The target is a DUF503 domain-containing protein from Filifactor, possibly just one domain of it.

Target sequence: MKIGILEITLLLYEVNSLKEKRIILKSLIQKLKNRYNISISEISYNDVWKNAKIGIAAVSNSKSHLDSTLDHILDFIDTDGRMEMIDVKREVIL

Starting minibinder: MEEEFEEEEELSPAELEEYIEEAEEFLRNLREELEIVAEEQDSLAFQGDDEEADELRRVIEFIDRIIDEAERHLRRLRRRRRQ

Here is the predicted structure of the unmutated complex.
Amino acid sequence: MKIGILEITLLLYEVNSLKEKRIILKSLIQKLKNRYNISISEISYNDVWKNAKIGIAAVSNSKSHLDSTLDHILDFIDTDGRMEMIDVKREVIL
Amino acid sequence: MEEEFEEEEELSPAELEEYIEEAEEFLRNLREELEIVAEEQDSLAFQGDDEEADELRRVIEFIDRIIDEAERHLRRLRRRRRQ
């Protein structure tokens, strides 16, 4: 069993309210859950509504598949026009 | 910042419940993963594989931090549900 964990801090472009932040995050989280076999949630409470932190957990029997899944998730977020990843922490347990 | 607290009133009860369930599911899954890693860490330490056990210790601390953050997030959501 291989386990992969991502902790990602996002800067959300042109967000003017907490409601707009939550709409974008829900959209992102749902898209990732639909594409990848992962567990994912927003994991921060902060006073800055343009920032958000999400946690992602994935498991696989294959290290290469796990690494590929995490890479694809990061690429998916990186190409989203609504946000920027400003910090990424990644741990893989073999 | 004060605007963020006032915007808590803009979430519908159904939306709030959905976010709570999502955080609860994530925490449940992450706690299960932590248990697996902790069992492996104990096994490696018992076998004298201290370097590998130490690496898992750092991962456990990382997962614990994420759990703490998710729990704080969940408490915030539950408090709003009571309002």
């Amino acid at each position: 069993m291989k386990i992969g964990i991502l902790e990602i801090t996002l800067l959300l472009y042109e967000v003017n309210s907490l409601k707009e932040k939550r709409i974008i995050l829900k959209s992102l989280i749902q898209k990732l859950k639909n594409r990848y076999n992962i567990s994912i949630s927003e994991i921060s409470y902060n006073d800055v509504w343009k920032n958000a932190k999400i946690g992602i957990a994935a498991v696989s029997n294959s290290k290469s598949h796990l690494d590929s899944t995490l890479d694809h998730i990061l690429d998916f977020i990186d190409t989203d026009g609504r946000m920027e990843m400003i910090d990424v922490k990644r741990e893989v347990i073999l | 910042m004060e605007e963020e607290f006032e915007e808590e009133e803009e979430l519908s009860p159904a939306e709030l419940e959905e976010y709570i369930e999502e955080a609860e599911e994530f925490l449940r899954n992450l706690r299960e993963e932590l248990e697996i890693v902790a069992e492996e860490q104990d096994s490696l330490a018992f076998q004298g594989d201290d370097e590998e056990a130490d690496e898992l210790r750092r991962v456990i601390e990382f997962i614990d931090r994420i759990i703490d953050e998710a729990e704080r997030h969940l408490r915030r959501l539950r408090r709003r549900r009571r309002q």

Nothing here has been measured in a lab: every structure is modelled, and every effect is judged by computation.

The first mutant combines E4L and A23F, and it is expected to hurt badly. In the starting design, our baseline, binder E4 rests against target W49 and hydrogen bonds to its backbone, a bond leucine's side chain cannot make. Binder A23 only grazes target S41, where a phenyl ring might crowd the interface. The mutant has no reliable docked position, so either mutation could be responsible.

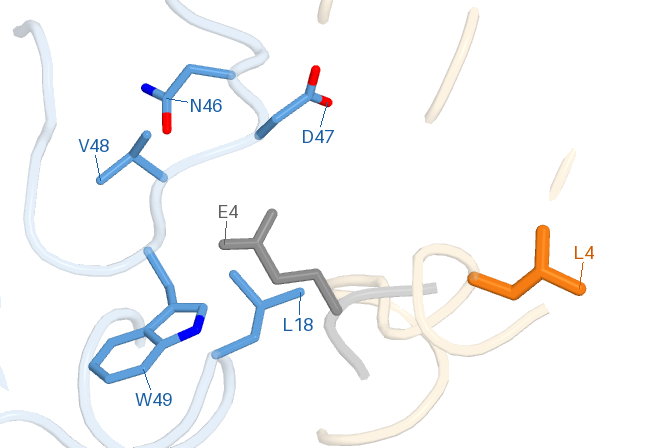
E4L laid onto the baseline pose near target L18, V48 and W49, with the old side chain in gray, the new one in orange and target residues in blue. Throughout, dashed lines are the polar contacts of just the one model drawn; the text goes by what most predictions agree on, which may be fewer bonds.

Pairing L56Y with I66E gives a large predicted loss. Binder L56 just brushes target I93, while I66 lies against target E7 and I43. A glutamate at 66 would put a negative charge beside another acid and remove a hydrophobic contact. That is a plausible cause, but the complex is too uncertain to confirm it or clear the tyrosine.

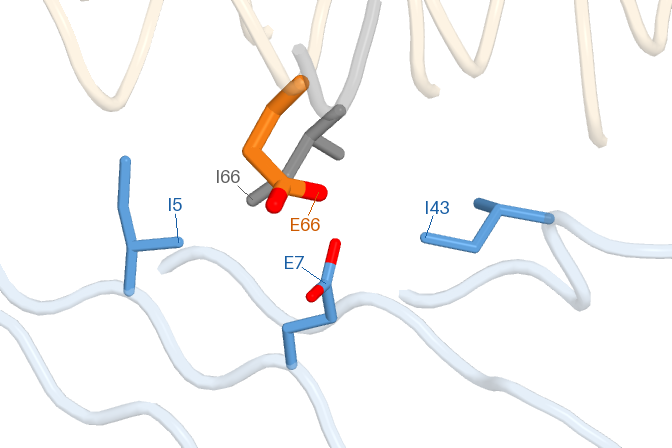
I66E with target I5, E7 and I43.

R65Y with I66R comes out far behind in the prediction, with no dependable pose. Binder R65 has only a faint contact with target E7. An arginine at 66 could in principle pair with that acid, but it replaces a compact hydrophobic group next to target I43. Both charges have now fared poorly at 66, though each came with another mutation.

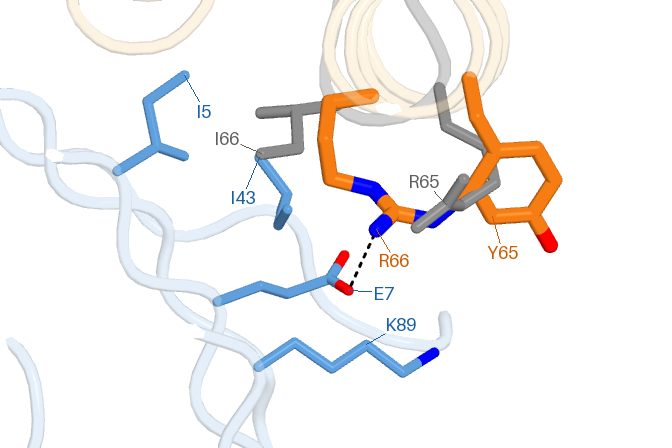
I66R and R65Y with target I5, E7, I43 and K89.

Y19F, on its own, is predicted to be helpful. The tyrosine in the binder's second helix leans on target R22, and the phenylalanine keeps that contact while also reaching target K26. Elsewhere, binder R76 gains a salt bridge to target D47. Arginine and lysine have long hydrocarbon stems, and a ring without a hydroxyl may settle against them more easily. This mutant becomes the baseline.

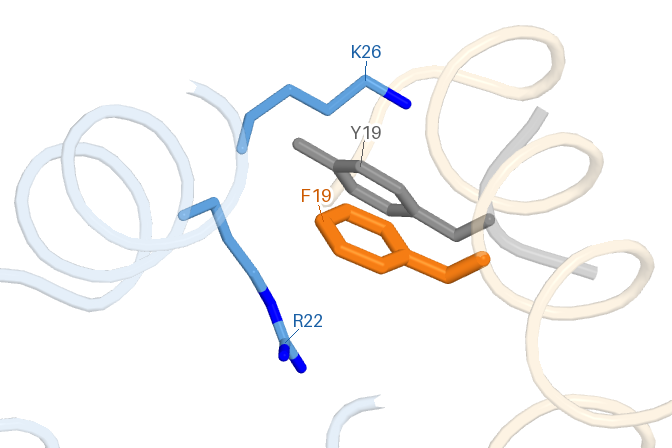
Y19F with target R22 and K26.

Next come F62I and R65K, which together are expected to hurt. From the binder's third helix, F62 spreads across target I5, E7, K89 and E91, whereas isoleucine reaches only E91. Binder R65 forms a salt bridge with target E7 in the current baseline, and lysine finds no lasting partner. Both replacements keep the general chemistry but seem to lack the reach, and their shares of the loss can't be separated.

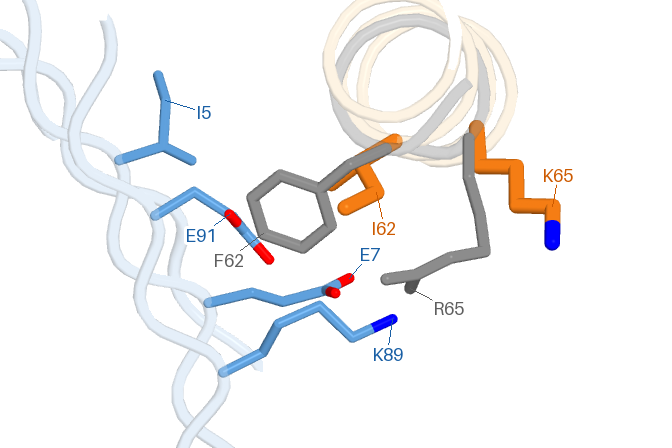
F62I and R65K with target I5, E7, K89 and E91.

The combination of E8K, E22S, F26Y and R72Y is predicted to be very harmful. Binder E8 and R72 have no steady partners, but E22 forms a salt bridge with target K26, which serine would give up. Binder F26 nestles against target S39, I40, S41, I43, G55 and I56, where even an added hydroxyl might not fit. The mutant cannot be placed reliably, so these remain suspicions.

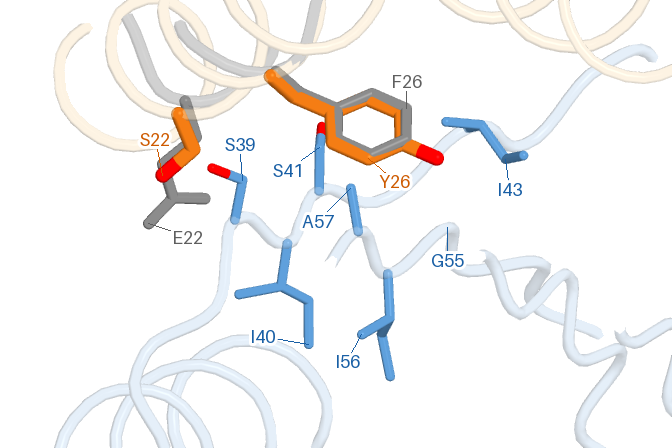
F26Y and E22S with target S39, I40, S41, I43, G55 and I56.

A large predicted loss also follows from F19Q, L30Y, R72Y and H73F. Glutamine removes the ring lying along target R22 and K26. Tyrosine adds bulk where binder L30 skims target I5 and A57, and phenylalanine enlarges binder H73, which sits against target E42 and I43. Lost packing and crowding are both possible, but there is no credible pose to decide between them.

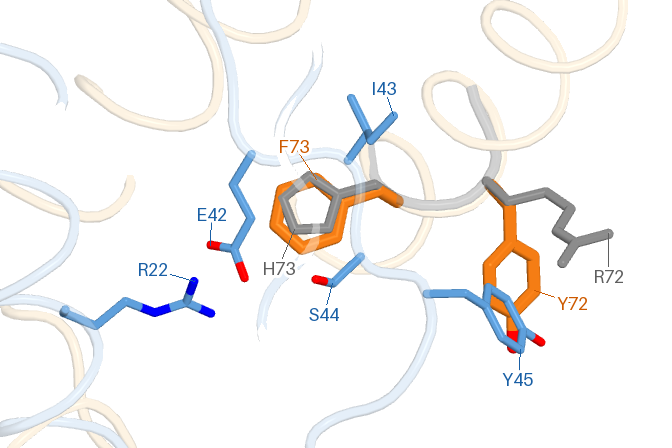
H73F and R72Y laid onto the baseline pose near target R22, E42, I43, S44 and Y45.

N29Y is predicted to be harmless, with no real gain either. Binder N29 touches target S39 and hydrogen bonds to it. Tyrosine loses that bond but keeps the contact, extends to target A57 and V59, and bonds to the V59 backbone. The trade appears to be even, so the baseline keeps its asparagine.

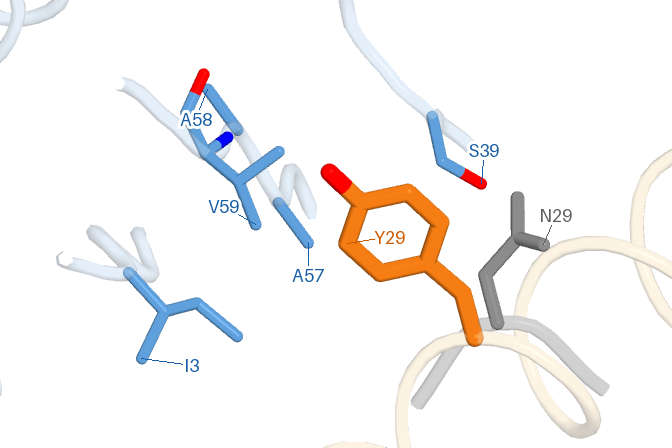
N29Y with target I3, S39, A57, A58 and V59.

With E8D, E22Q, F26D and R72S, the design falls far behind in the prediction and has no settled place on the target. Aspartate at binder position 26 swaps a broad ring for a small charge on a patch that includes target I43 and G55. Glutamine at 22 also removes the charge that pairs with target K26. These look more serious than the mutations at the unengaged positions 8 and 72, though none is tested alone here.

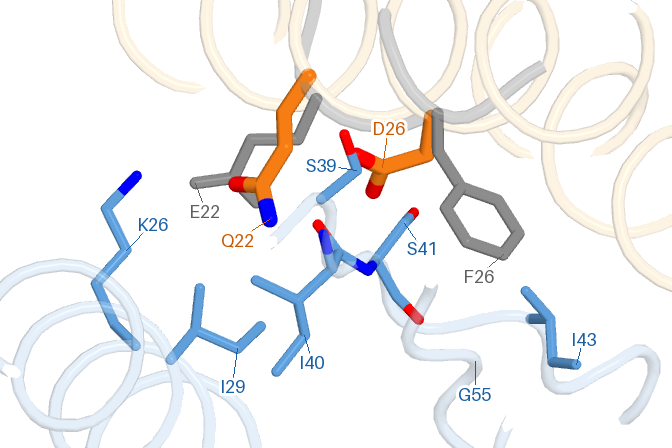
F26D and E22Q laid onto the baseline pose near target K26, I29, S39, I40, S41 and I43.

E9N plus H73A brings a large predicted gain. Binder E9 has no regular partner, while asparagine meets target S17. At 73, histidine's contacts with target E42 and I43 give way to alanine's with S44. Binder L11 now reaches target L18, binder E15 pairs with target K19, and binder F19 touches target E42, although the salt bridge from R76 to target D47 disappears. The smaller side chain at 73 may let the binder reseat itself, but the credit belongs to the pair. Both mutations join the baseline.

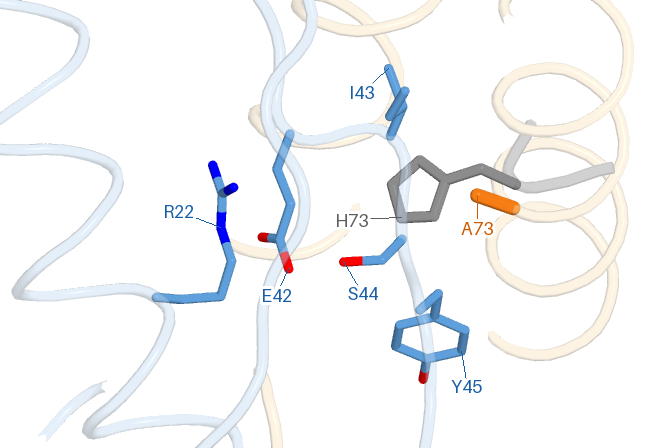
H73A with target R22, E42, I43, S44 and Y45.

The single mutation E22Q is expected to hurt a great deal. In the new baseline, binder E22 forms a salt bridge with target R22 and hydrogen bonds to target S41 and the backbone of E42. Glutamine is nearly the same size, yet it only brushes target I29, I40 and S41. Binder N9, L11 and E15 also lose their contacts with target S17, L18 and K19. The carboxylate seems to hold this whole side of the interface in place.

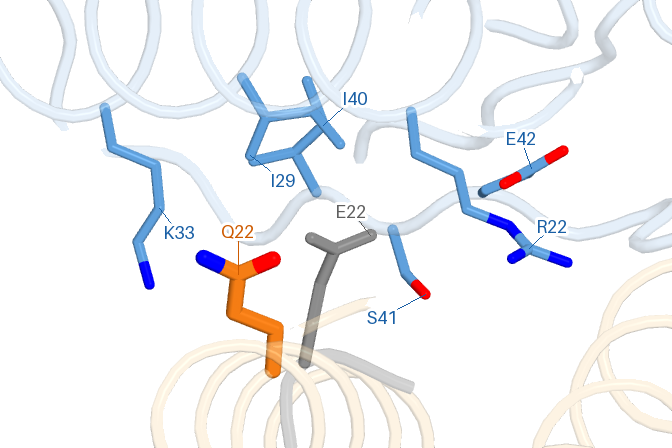
E22Q with target R22, I29, I40, S41 and E42.

E22M likewise comes out far behind in the prediction. Methionine finds a hydrophobic partner in target I29 but replaces none of the glutamate's polar bonds. The salt bridge from binder E15 to target K19 goes too, as does the contact between binder F19 and target E42. As with glutamine, the missing negative charge is the likely problem.

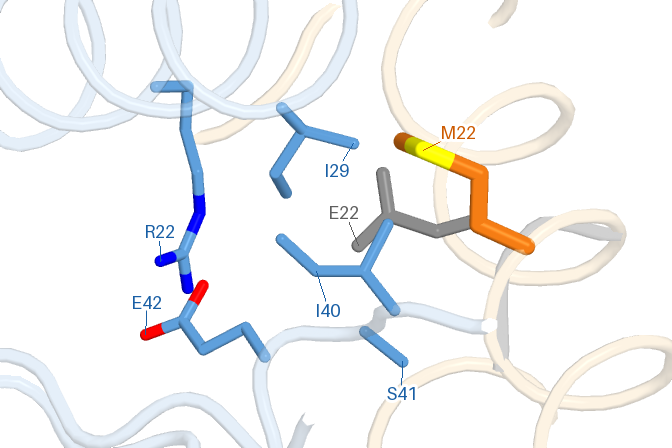
E22M with target R22, I29, I40, S41 and E42.

When E22M is joined by A23L, the result is a predicted loss, though a smaller one than for E22M alone. Methionine lies against target I29 and S41, still without the polar bonds. Binder A23 scarcely reaches target S41, whereas leucine makes a hydrophobic contact with target I43. The comparison suggests that L23 recovers some ground, but the baseline stays as it is.

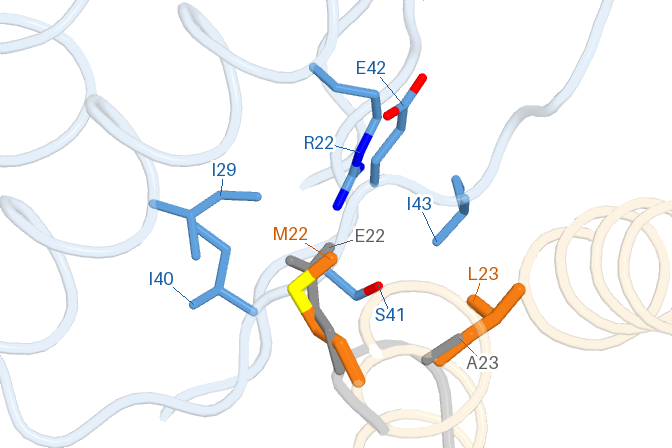
E22M and A23L with target R22, I29, I40, S41, E42 and I43.

Making E18M, E22K, F62I and L77I together is predicted to be very harmful. Methionine gives up the salt bridge from binder E18 to target K26, and lysine at 22 would face the like charge of target R22. The isoleucines replace the broad F62 ring and the leucine resting on target Y45. No trustworthy pose emerges, but the mutations at 22 and 62 echo earlier losses.

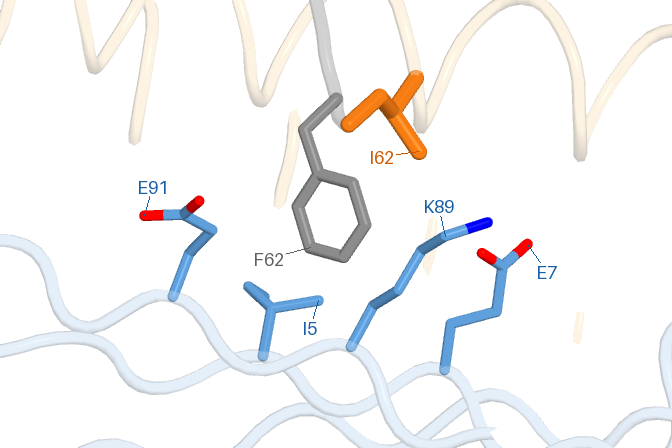
F62I laid onto the baseline pose near target I5, E7, K89 and E91.

The set A23L, E33L, A70G and R76L is expected to help. Binder L23 again reaches target I43, while glycine at 70 largely withdraws from that residue, perhaps making room. At 33, leucine keeps glutamate's contact with target I3 and adds V59, a better chemical match for those hydrophobic neighbours. Binder L76 stays against target Y45 without arginine's backbone hydrogen bond, and binder I36 picks up target M1. Only A23L has separate support, from the E22M comparison. All four are carried forward.

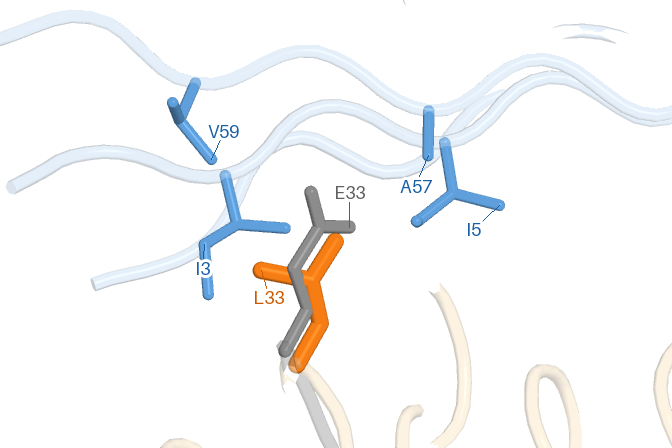
E33L with target I3, I5, A57 and V59.

E10T, E15F, L33I and E69A add up to a large predicted loss, leaving the binder's position uncertain. Binder E10 only grazes target K19, but E15 forms a salt bridge with it, and binder E69 forms another with target K53. Both bridges would vanish, and isoleucine would change the fit against target I3 and V59. Any relief from removing the charge of E69 near target E7 appears insufficient.

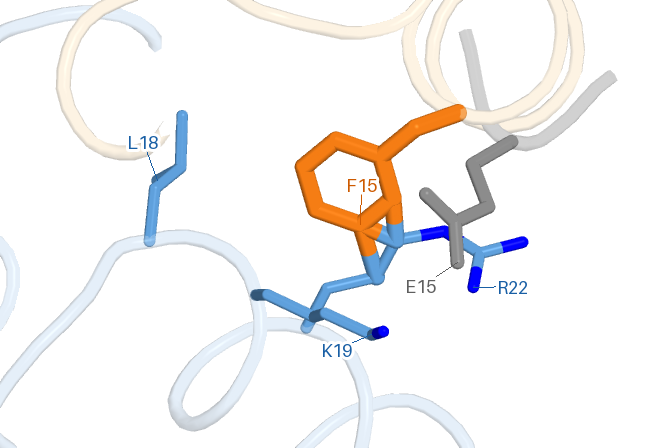
E15F with target L18, K19 and R22.

A mutant carrying E7K, E8Y, F26T and L77F lands far behind in the prediction, without a convincing pose. Binder E7 and E8 lie at the edge of target K19, which a new lysine might repel. Threonine would leave much of the F26 site empty, and phenylalanine adds bulk beside target Y45. Every mutant that replaces F26 has done poorly, though always alongside other mutations.

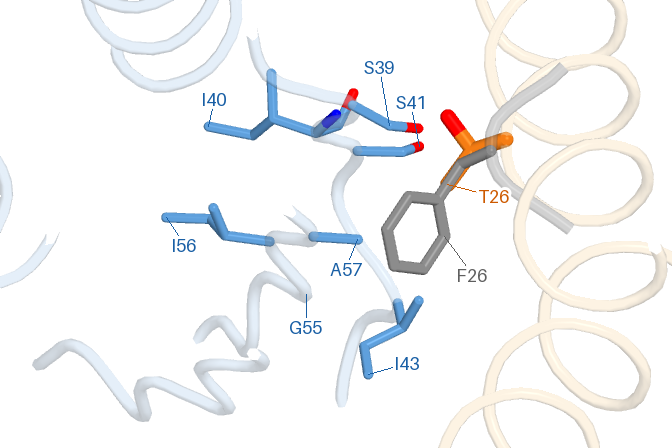
F26T with target S39, I40, S41, I43, G55 and I56.

The best design overall carries E9N, Y19F, A23L, E33L, A70G, H73A and R76L. It comes out far ahead of the start in the prediction, with a confidently modelled interface.

Final sequence: MEEEFEEENELSPAELEEFIEELEEFLRNLRELLEIVAEEQDSLAFQGDDEEADELRRVIEFIDRIIDEGERALRLLRRRRRQ

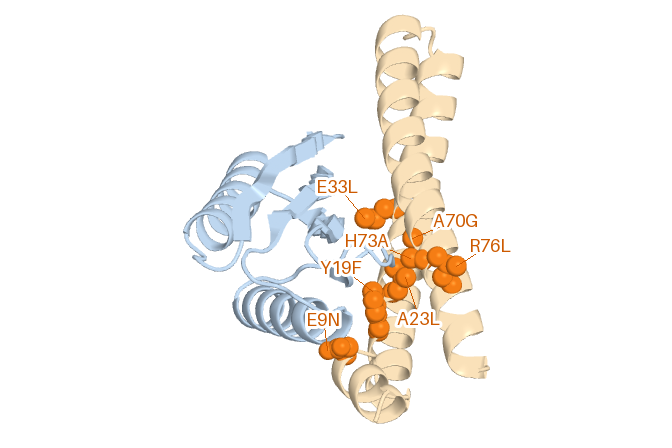
The final complex, with the target in pale blue, the binder in pale orange and the side chains that differ from the start as orange spheres.

For this target, the predictions favor hydrophobic coverage of the strands, anchored by a well-placed acid. The clearest requirement is glutamate at binder position 22, bonding with target R22, S41 and the E42 backbone. Phenylalanine at 19, against target R22, is preferred over tyrosine. With less direct evidence, the predictions also favor phenylalanine at 26, over target S39, I43 and G55, and at 62, over target I5 and its charged neighbours.

Around that core, the favored design puts leucines at 23, 33 and 76 against target I43, I3 and V59, and Y45, respectively. It has asparagine at 9, isoleucine at 66 and small residues at 70 and 73, with glutamates at 15, 18 and 69 facing target K19, K26 and K53. Most of these choices were tested only in groups. Position 29 accepts either asparagine or tyrosine. The predictions argue most firmly against removing the charge at 22, and more tentatively against replacing the rings at 26 and 62, putting a charge at 66, or stripping away the outer salt bridges.